The target was a response regulator receiver protein from Desulfovibrionaceae.

Target sequence: MTSARVMIVEDEAITAMATGAMLKRLGHVVAASVSTGEAALEAFFRHAPDLVLMDIRLDGDMDGIETACRMRRESNVPVVFVTAYVDERTRRLAAEAGPLAFVAKPLDEYDLDALLGQLPEIQAR

Starting 88-residue minibinder: MDRDEARRAVRERLSRAQGAGEDEEPSFEIEELAVSGNKALVVILAKGIYYVFYMDLSEDDDDGIEFFAYSRDKEEALRAAREILAAL

Co-folded model of the target and the binder:
């Protein structure tokens, strides 16, 4: 099994820390951990992650759906939306970004491992 | 390390991990703290969710942090923390 490089987009530091700790225990790497959509776009192009864990609600003017849409214009990177609450309208909008999955907060280690198991084989570098 | 020292170390570690600007520091409370040497089991409340971490406080970075559980129910989180302590 190949170690995946995962980007965390989460404005709650405790949640980001928990997610990062779970990834490391599963044998993966935190490529970047950022708290805004703007920072996520910059880090995305710099680090080229294998998976993005995207909170729908983010600090600033750009939410996670818009951020994912912008990433997806340039890449087929798998995006997983992670959120505390999603009404039906928000879920439909997020689905248009073509996410790998939606996951309710809090994201546990079992869910995270299952998501990582769905990734295509990571290309040999 | 005494409890006051450990509480400060945990708070500093959590605040640093966010990488946030001055107004972006998360609001959290340390609900429980069990210290042995340089290691601490902590239950953290943040935005309605209880997180259970085990931290090596002699480390300055993410390498000394393990995450074990979370719940919106305080009693469930405390039970998880007690189970982890019993296994140590």
């Amino acid at each position: 099994m190949t170690s995946a490089r995962v980007m965390i987009v989460e404005d709650e530091a405790i949640t980001a820390m928990a997610t990062g700790a779970m990834l490391k225990r599963l044998g993966h790497v935190v490529a970047a951990s950022v708290s805004t959509g703007e920072a996520a776009l910059e880090a995305f192009f710099r680090h080229a992650p294998d998976l993005v864990l995207m909170d729908i609600r983010l600090d600033g003017d750009m939410d996670g759906i818009e951020t994912a849409c912008r990433m997806r214009r340039e890449s087929n990177v798998p995006v997983v939306f992670v959120t505390a609450y999603v009404d039906e309208r928000t879920r439909r909008l997020a689905a248009e970004a073509g996410p790998l999955a939606f996951v309710a907060k809090p994201l546990d280690e079992y869910d995270l491992d299952a998501l990582l198991g769905q990734l295509p084989e990571i290309q040999a570098r | 390390m005494d409890r006051d020292e450990a509480r400060r170390a945990v708070r500093e570690r959590l605040s640093r991990a966010q990488g946030a600007g001055e107004d972006e520091e998360p609001s959290f409370e340390i609900e429980e703290l069990a210290v042995s040497g340089n290691k601490a089991l902590v239950v953290i409340l943040a935005k309605g969710i209880y997180y259970v971490f085990y931290m090596d406080l002699s480390e300055d970075d993410d390498d000394g942090i393990e995450f074990f559980a979370y719940s919106r129910d305080k009693e469930e989180a405390l039970r998880a923390a007690r189970e982890i302590l019993a296994a140590l």

All structures and effects on binding described here came from computed models of the complex, and none was measured.

The first mutant combined L14D, I44V, F68L and R72M. Binder L14 had rested against target I14 and M17, while I44, F68 and R72 only grazed target I14, R25 and A84, respectively. This sequence was predicted to bind far more loosely, and no reliable complex emerged. Putting a carboxylate against two hydrophobic side chains was a plausible cause, though the other substitutions could have contributed.

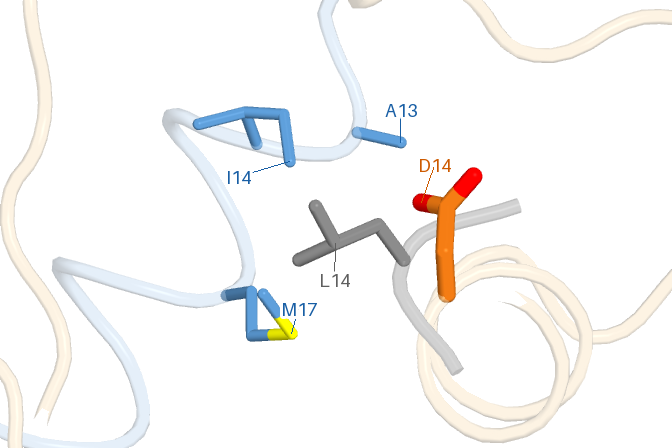
L14D beside target A13, I14 and M17, with the old side chain in gray, the new one in orange and target residues in blue. The close-ups each come from a single predicted structure, whose polar contacts are dashed; some don't hold up in repeat predictions, and the text doesn't count them.

F53L changed a strand residue that lay against I14, M17 and A18 on a target helix. It was a probable impairment, and the binder could no longer be placed with confidence. Leucine kept the hydrophobic character, so this spot seemed to need the breadth of the phenyl ring as well.

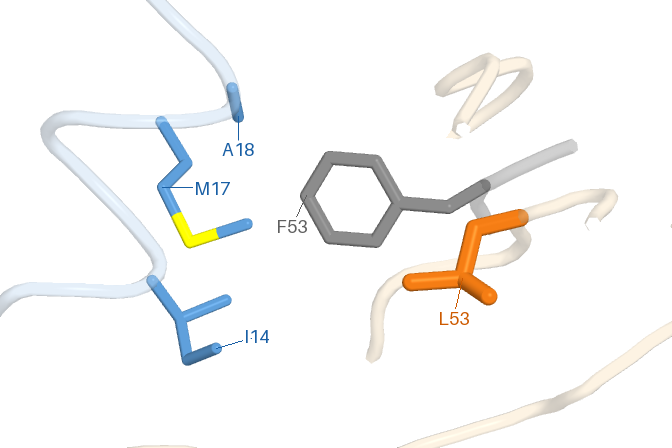
F53L with target I14, M17 and A18.

Next came Q18R, L33I, K47R and Y70M. Binder Q18 touched target A13, L33 had no steady partner, and K47 formed a salt bridge with target E12. Y70 covered the target's P106–D108 loop and hydrogen-bonded to its backbone. Predicted binding went up, and this mutant became the parent. R18 stayed on A13, while R47 bridged to D11 and lay along E12, albeit near the positive target K105. M70 gave up the hydrogen bonds but touched target M22, P106 and L107. Binder I49, F67 and R72 also picked up target K105, A21 and P106, respectively, so no single change could be credited.

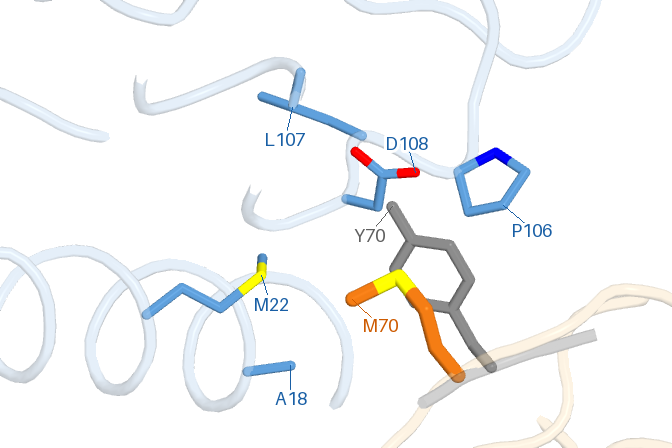
Y70M with target A18, M22, P106, L107 and D108.

R47M replaced the binder arginine that paired with target D11 and leaned on E12. Carrying it, the binder was predicted to be severely impaired, with no dependable binding mode. Methionine offered a long side chain without the charge, which suggested that charge pairing with this acidic loop far outweighed any repulsion from target K105.

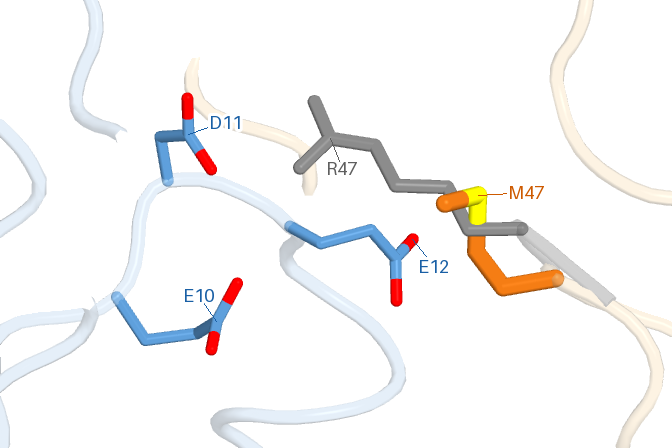
R47M with target E10, D11 and E12.

Y51H, F53H, I65V and R72Y were tried together. Binder Y51 covered target I14, T15 and A18 and hydrogen-bonded to T15, F53 touched I14 and M17, and I65 touched M17. R72 met target P106 and hydrogen-bonded to the K105 backbone. The mutant was expected to bind much more weakly and gave no trustworthy complex. Smaller, more polar histidines probably suited the hydrophobic helix face poorly, although their effect could not be separated from the rest.

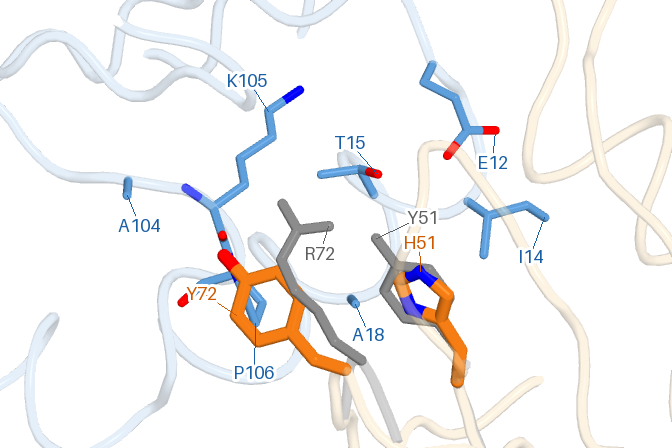
R72Y and Y51H, laid onto the parent's pose, with target E12, I14, T15, A18, A104, K105 and P106.

M70N altered the binder methionine lying against target M22, P106 and L107. This was a probable improvement, and it was carried forward. N70 kept the P106 contact and hydrogen-bonded to the L107 backbone. Elsewhere, binder R47 no longer sat near target K105, and F67 lost target A21. A short amide satisfying the loop's main chain apparently served better than methionine's wider nonpolar contact.

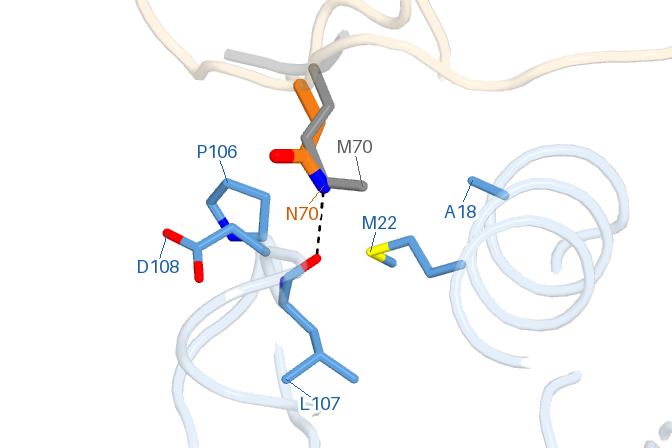
M70N with target A18, M22, P106, L107 and D108.

F68M and N70P changed that asparagine, bonded to the target L107 backbone, and a binder phenylalanine that just brushed target R25. Modelled binding went down. M68 found no lasting partner, and P70 touched target P106 and D108 without the hydrogen bond. Proline has no hydrogen-bond donor and fits poorly in strands, making it the likelier cause, though F68M was not ruled out.

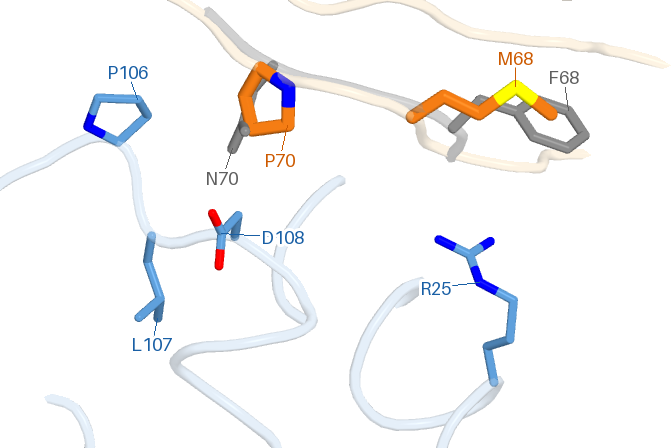
N70P and F68M with target R25, P106, L107 and D108.

Y51F was paired with D61S. Binder Y51 sat over target I14, T15 and A18, hydrogen-bonding to T15, whereas D61 made no regular target contact. With both substitutions, the binder was predicted to improve, and it became the parent. F51 kept the same neighbours without the hydrogen bond, and S61 stayed clear of the target. The hydroxyl was evidently dispensable, perhaps because burying it cost as much as its bond returned, but the gain could have come from either substitution.

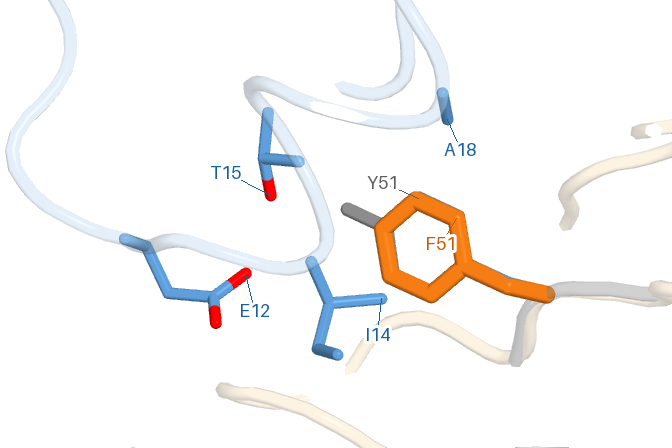
Y51F with target E12, I14, T15 and A18.

L14Y and R47H replaced the binder leucine on target I14 and M17 and the arginine paired with target D11. This sequence was predicted to bind more loosely. Y14 kept I14 but lost M17, and H47 still touched target E12 but formed no salt bridge. A short, mostly neutral histidine was probably a poor stand-in for arginine, consistent with R47M, though the bulky tyrosine may also have hurt.

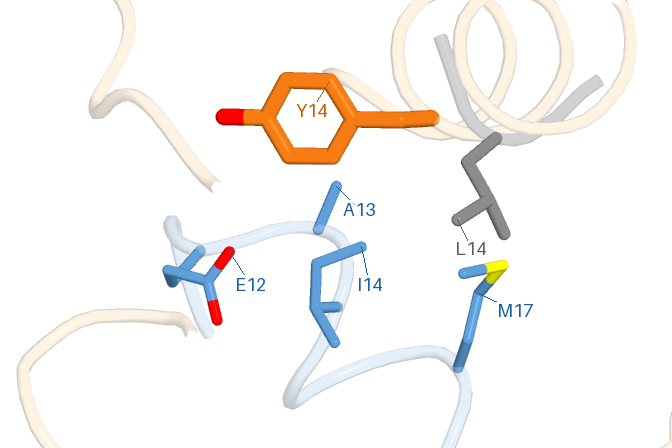
L14Y with target E12, A13, I14 and M17.

E66D shortened a binder strand residue that had no consistent contact with the target. It was a probable wash and was not kept. D66 made no steady contact either and preserved the charge, leaving little reason for a change.

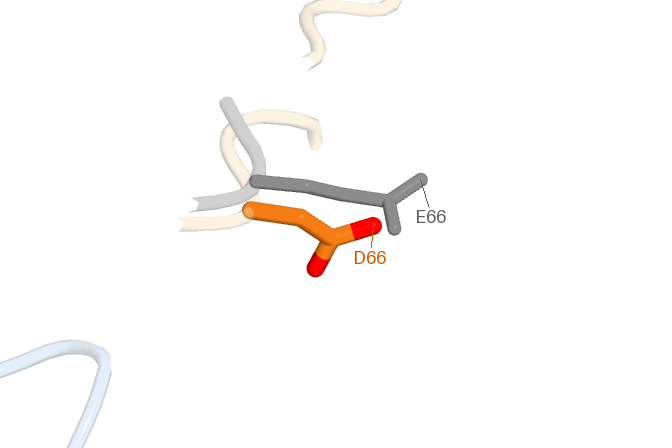
E66D, with no target residue close enough to be drawn.

Another mutant combined R18W, R47N, F53L and F67Y. In the parent, binder R18 hydrogen-bonded to the target E10 backbone, R47 paired with D11, and F53 covered I14, M17 and A18. F67 lay on target A18 and M22, its backbone hydrogen-bonding to R25. Computed binding fell sharply, and the model settled on no convincing arrangement. F53L and loss of the charge at 47 had each been unfavorable alone, so little could be inferred about R18W or F67Y.

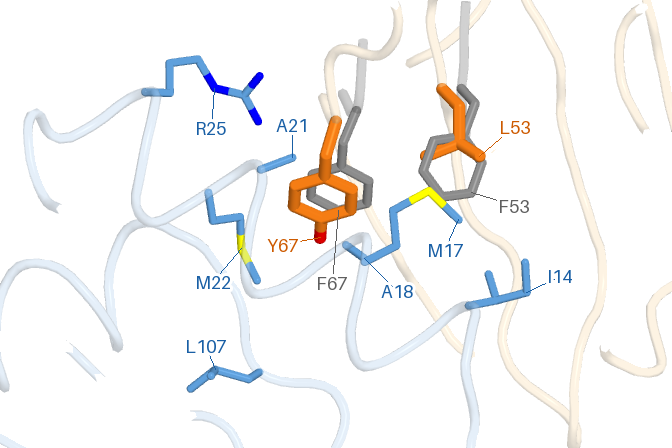
F67Y and F53L with target I14, M17, A18, A21, M22, R25 and L107.

I49T and F53H put polar side chains where binder I49 met target K105 and P106 and where F53 met I14, M17 and A18. Carrying them, the binder was modelled as greatly impaired, and its placement became uncertain. Together with F53L, this suggested that position 53 needed both size and hydrophobicity, although I49T may have added to the loss.

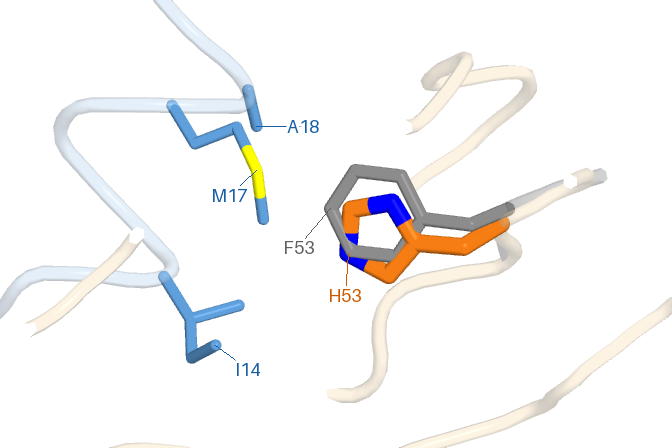
F53H, laid onto the parent's pose, with target I14, M17 and A18.

R18E, F28Y, G37D and A80E came as a group. Binder R18 hydrogen-bonded to the target E10 backbone and F28 touched target I14, while G37 and A80 lacked stable target contacts. The mutant was predicted to bind about as tightly as the parent, which was retained. E18 lay against target A13, Y28 kept I14, and neither D37 nor E80 engaged the target. Tolerance of a charge reversal suggested that position 18 was peripheral.

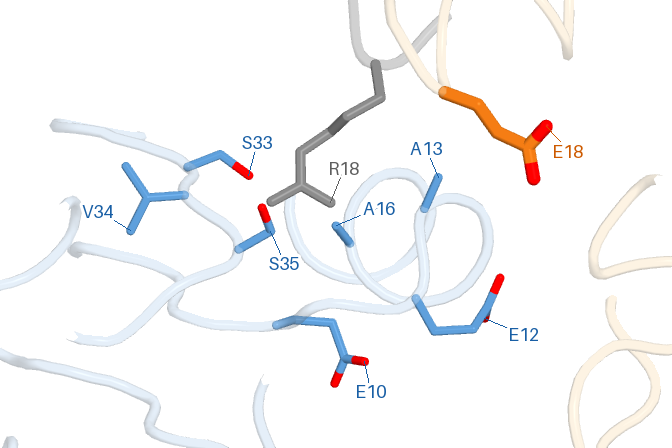
R18E with target E10, E12, A13, A16, S33, V34 and S35.

R18Q removed the same arginine from the target E10 backbone, and A46V enlarged a binder residue touching target I14. The pair was a probable wash, so the parent stood. Q18 hydrogen-bonded to target E12 and touched A13 and I14, and V46 reached both E12 and I14. Binder F67 regained target A21, but L14 lost target I14 and M17, so gains and losses may have cancelled.

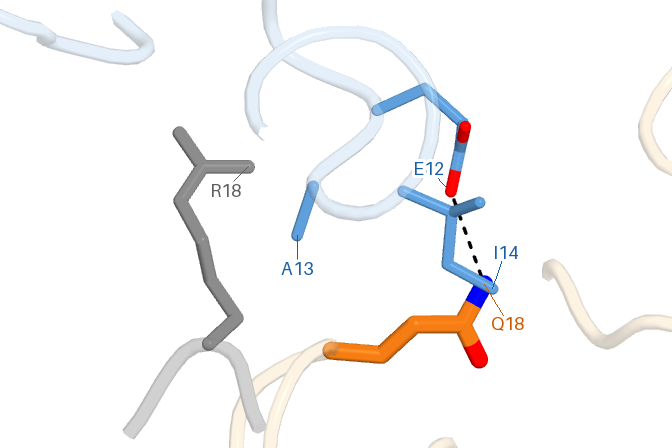
R18Q, with the parent laid onto the new pose, beside target E12, A13 and I14.

L14V and R72H changed the binder leucine on target I14 and M17 and the arginine that touched target P106 and hydrogen-bonded to the K105 backbone. Predicted binding rose, making this the parent. V14 kept both partners, and H72 stayed on P106 without the hydrogen bond, while binder I49 lost target K105. The contacts did not explain the gain, and neither substitution was tested alone.

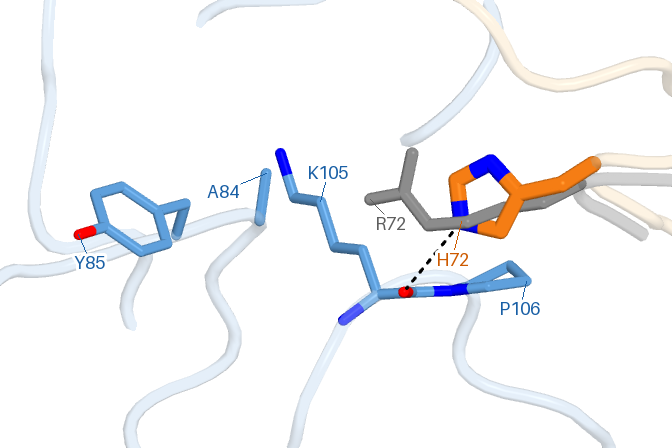
R72H with target A84, Y85, K105 and P106.

E59G removed a side chain from a binder loop that did not steadily touch the target. The binder's predicted affinity was essentially unchanged, and the substitution was not adopted. G59 likewise stayed out of the interface.

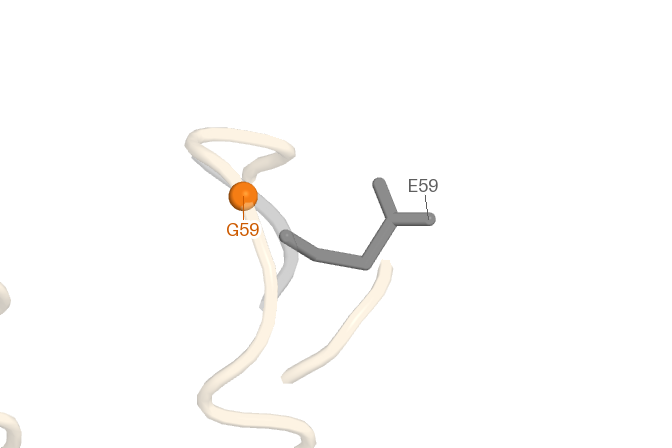
E59G, with no target residue near enough to be shown.

The best design overall carried L14V, Q18R, L33I, K47R, Y51F, D61S, Y70N and R72H. It was predicted to bind far better than the starting design, through a confidently modelled interface.

Its sequence was: MDRDEARRAVRERVSRARGAGEDEEPSFEIEEIAVSGNKALVVILARGIYFVFYMDLSEDSDDGIEFFANSHDKEEALRAAREILAAL

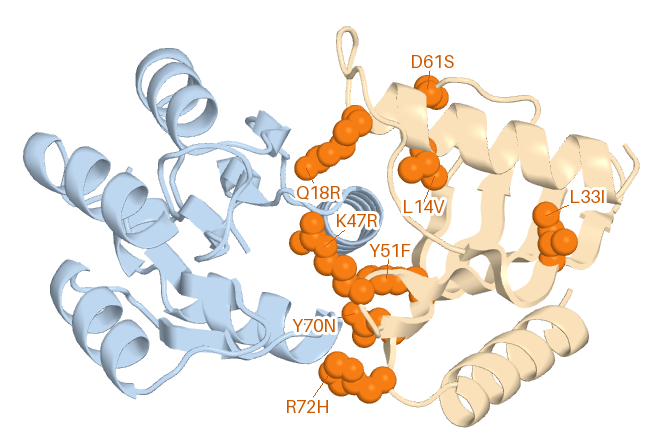
The final complex, with the target in pale blue, the binder in pale orange and side chains that differ from the start as orange spheres.

The predictions favored, above all, a hydrophobic surface over the target helix bearing I14, M17, A18 and M22. Binder F51, F53 and F67 supplied the rings, with V14, F28, I44, A46 and I65 filling in around target I14 and M17. Position 53 preferred phenylalanine even to leucine, and 51 needed no hydroxyl. Mutants with histidine at these two sites, or aspartate or tyrosine at 14, fared poorly, though always alongside other substitutions.

Beside that patch, the models favored a long, positive side chain at binder 47, with arginine pairing to target D11. At the target's P106–L107 loop, they preferred asparagine at binder 70 as a backbone hydrogen-bond partner, with I49 and H72 against P106. Binder positions 18, 59 and 66 appeared forgiving. The changes to avoid were neutralizing 47, shrinking 53, making the hydrophobic patch more polar and, less certainly, placing proline at 70.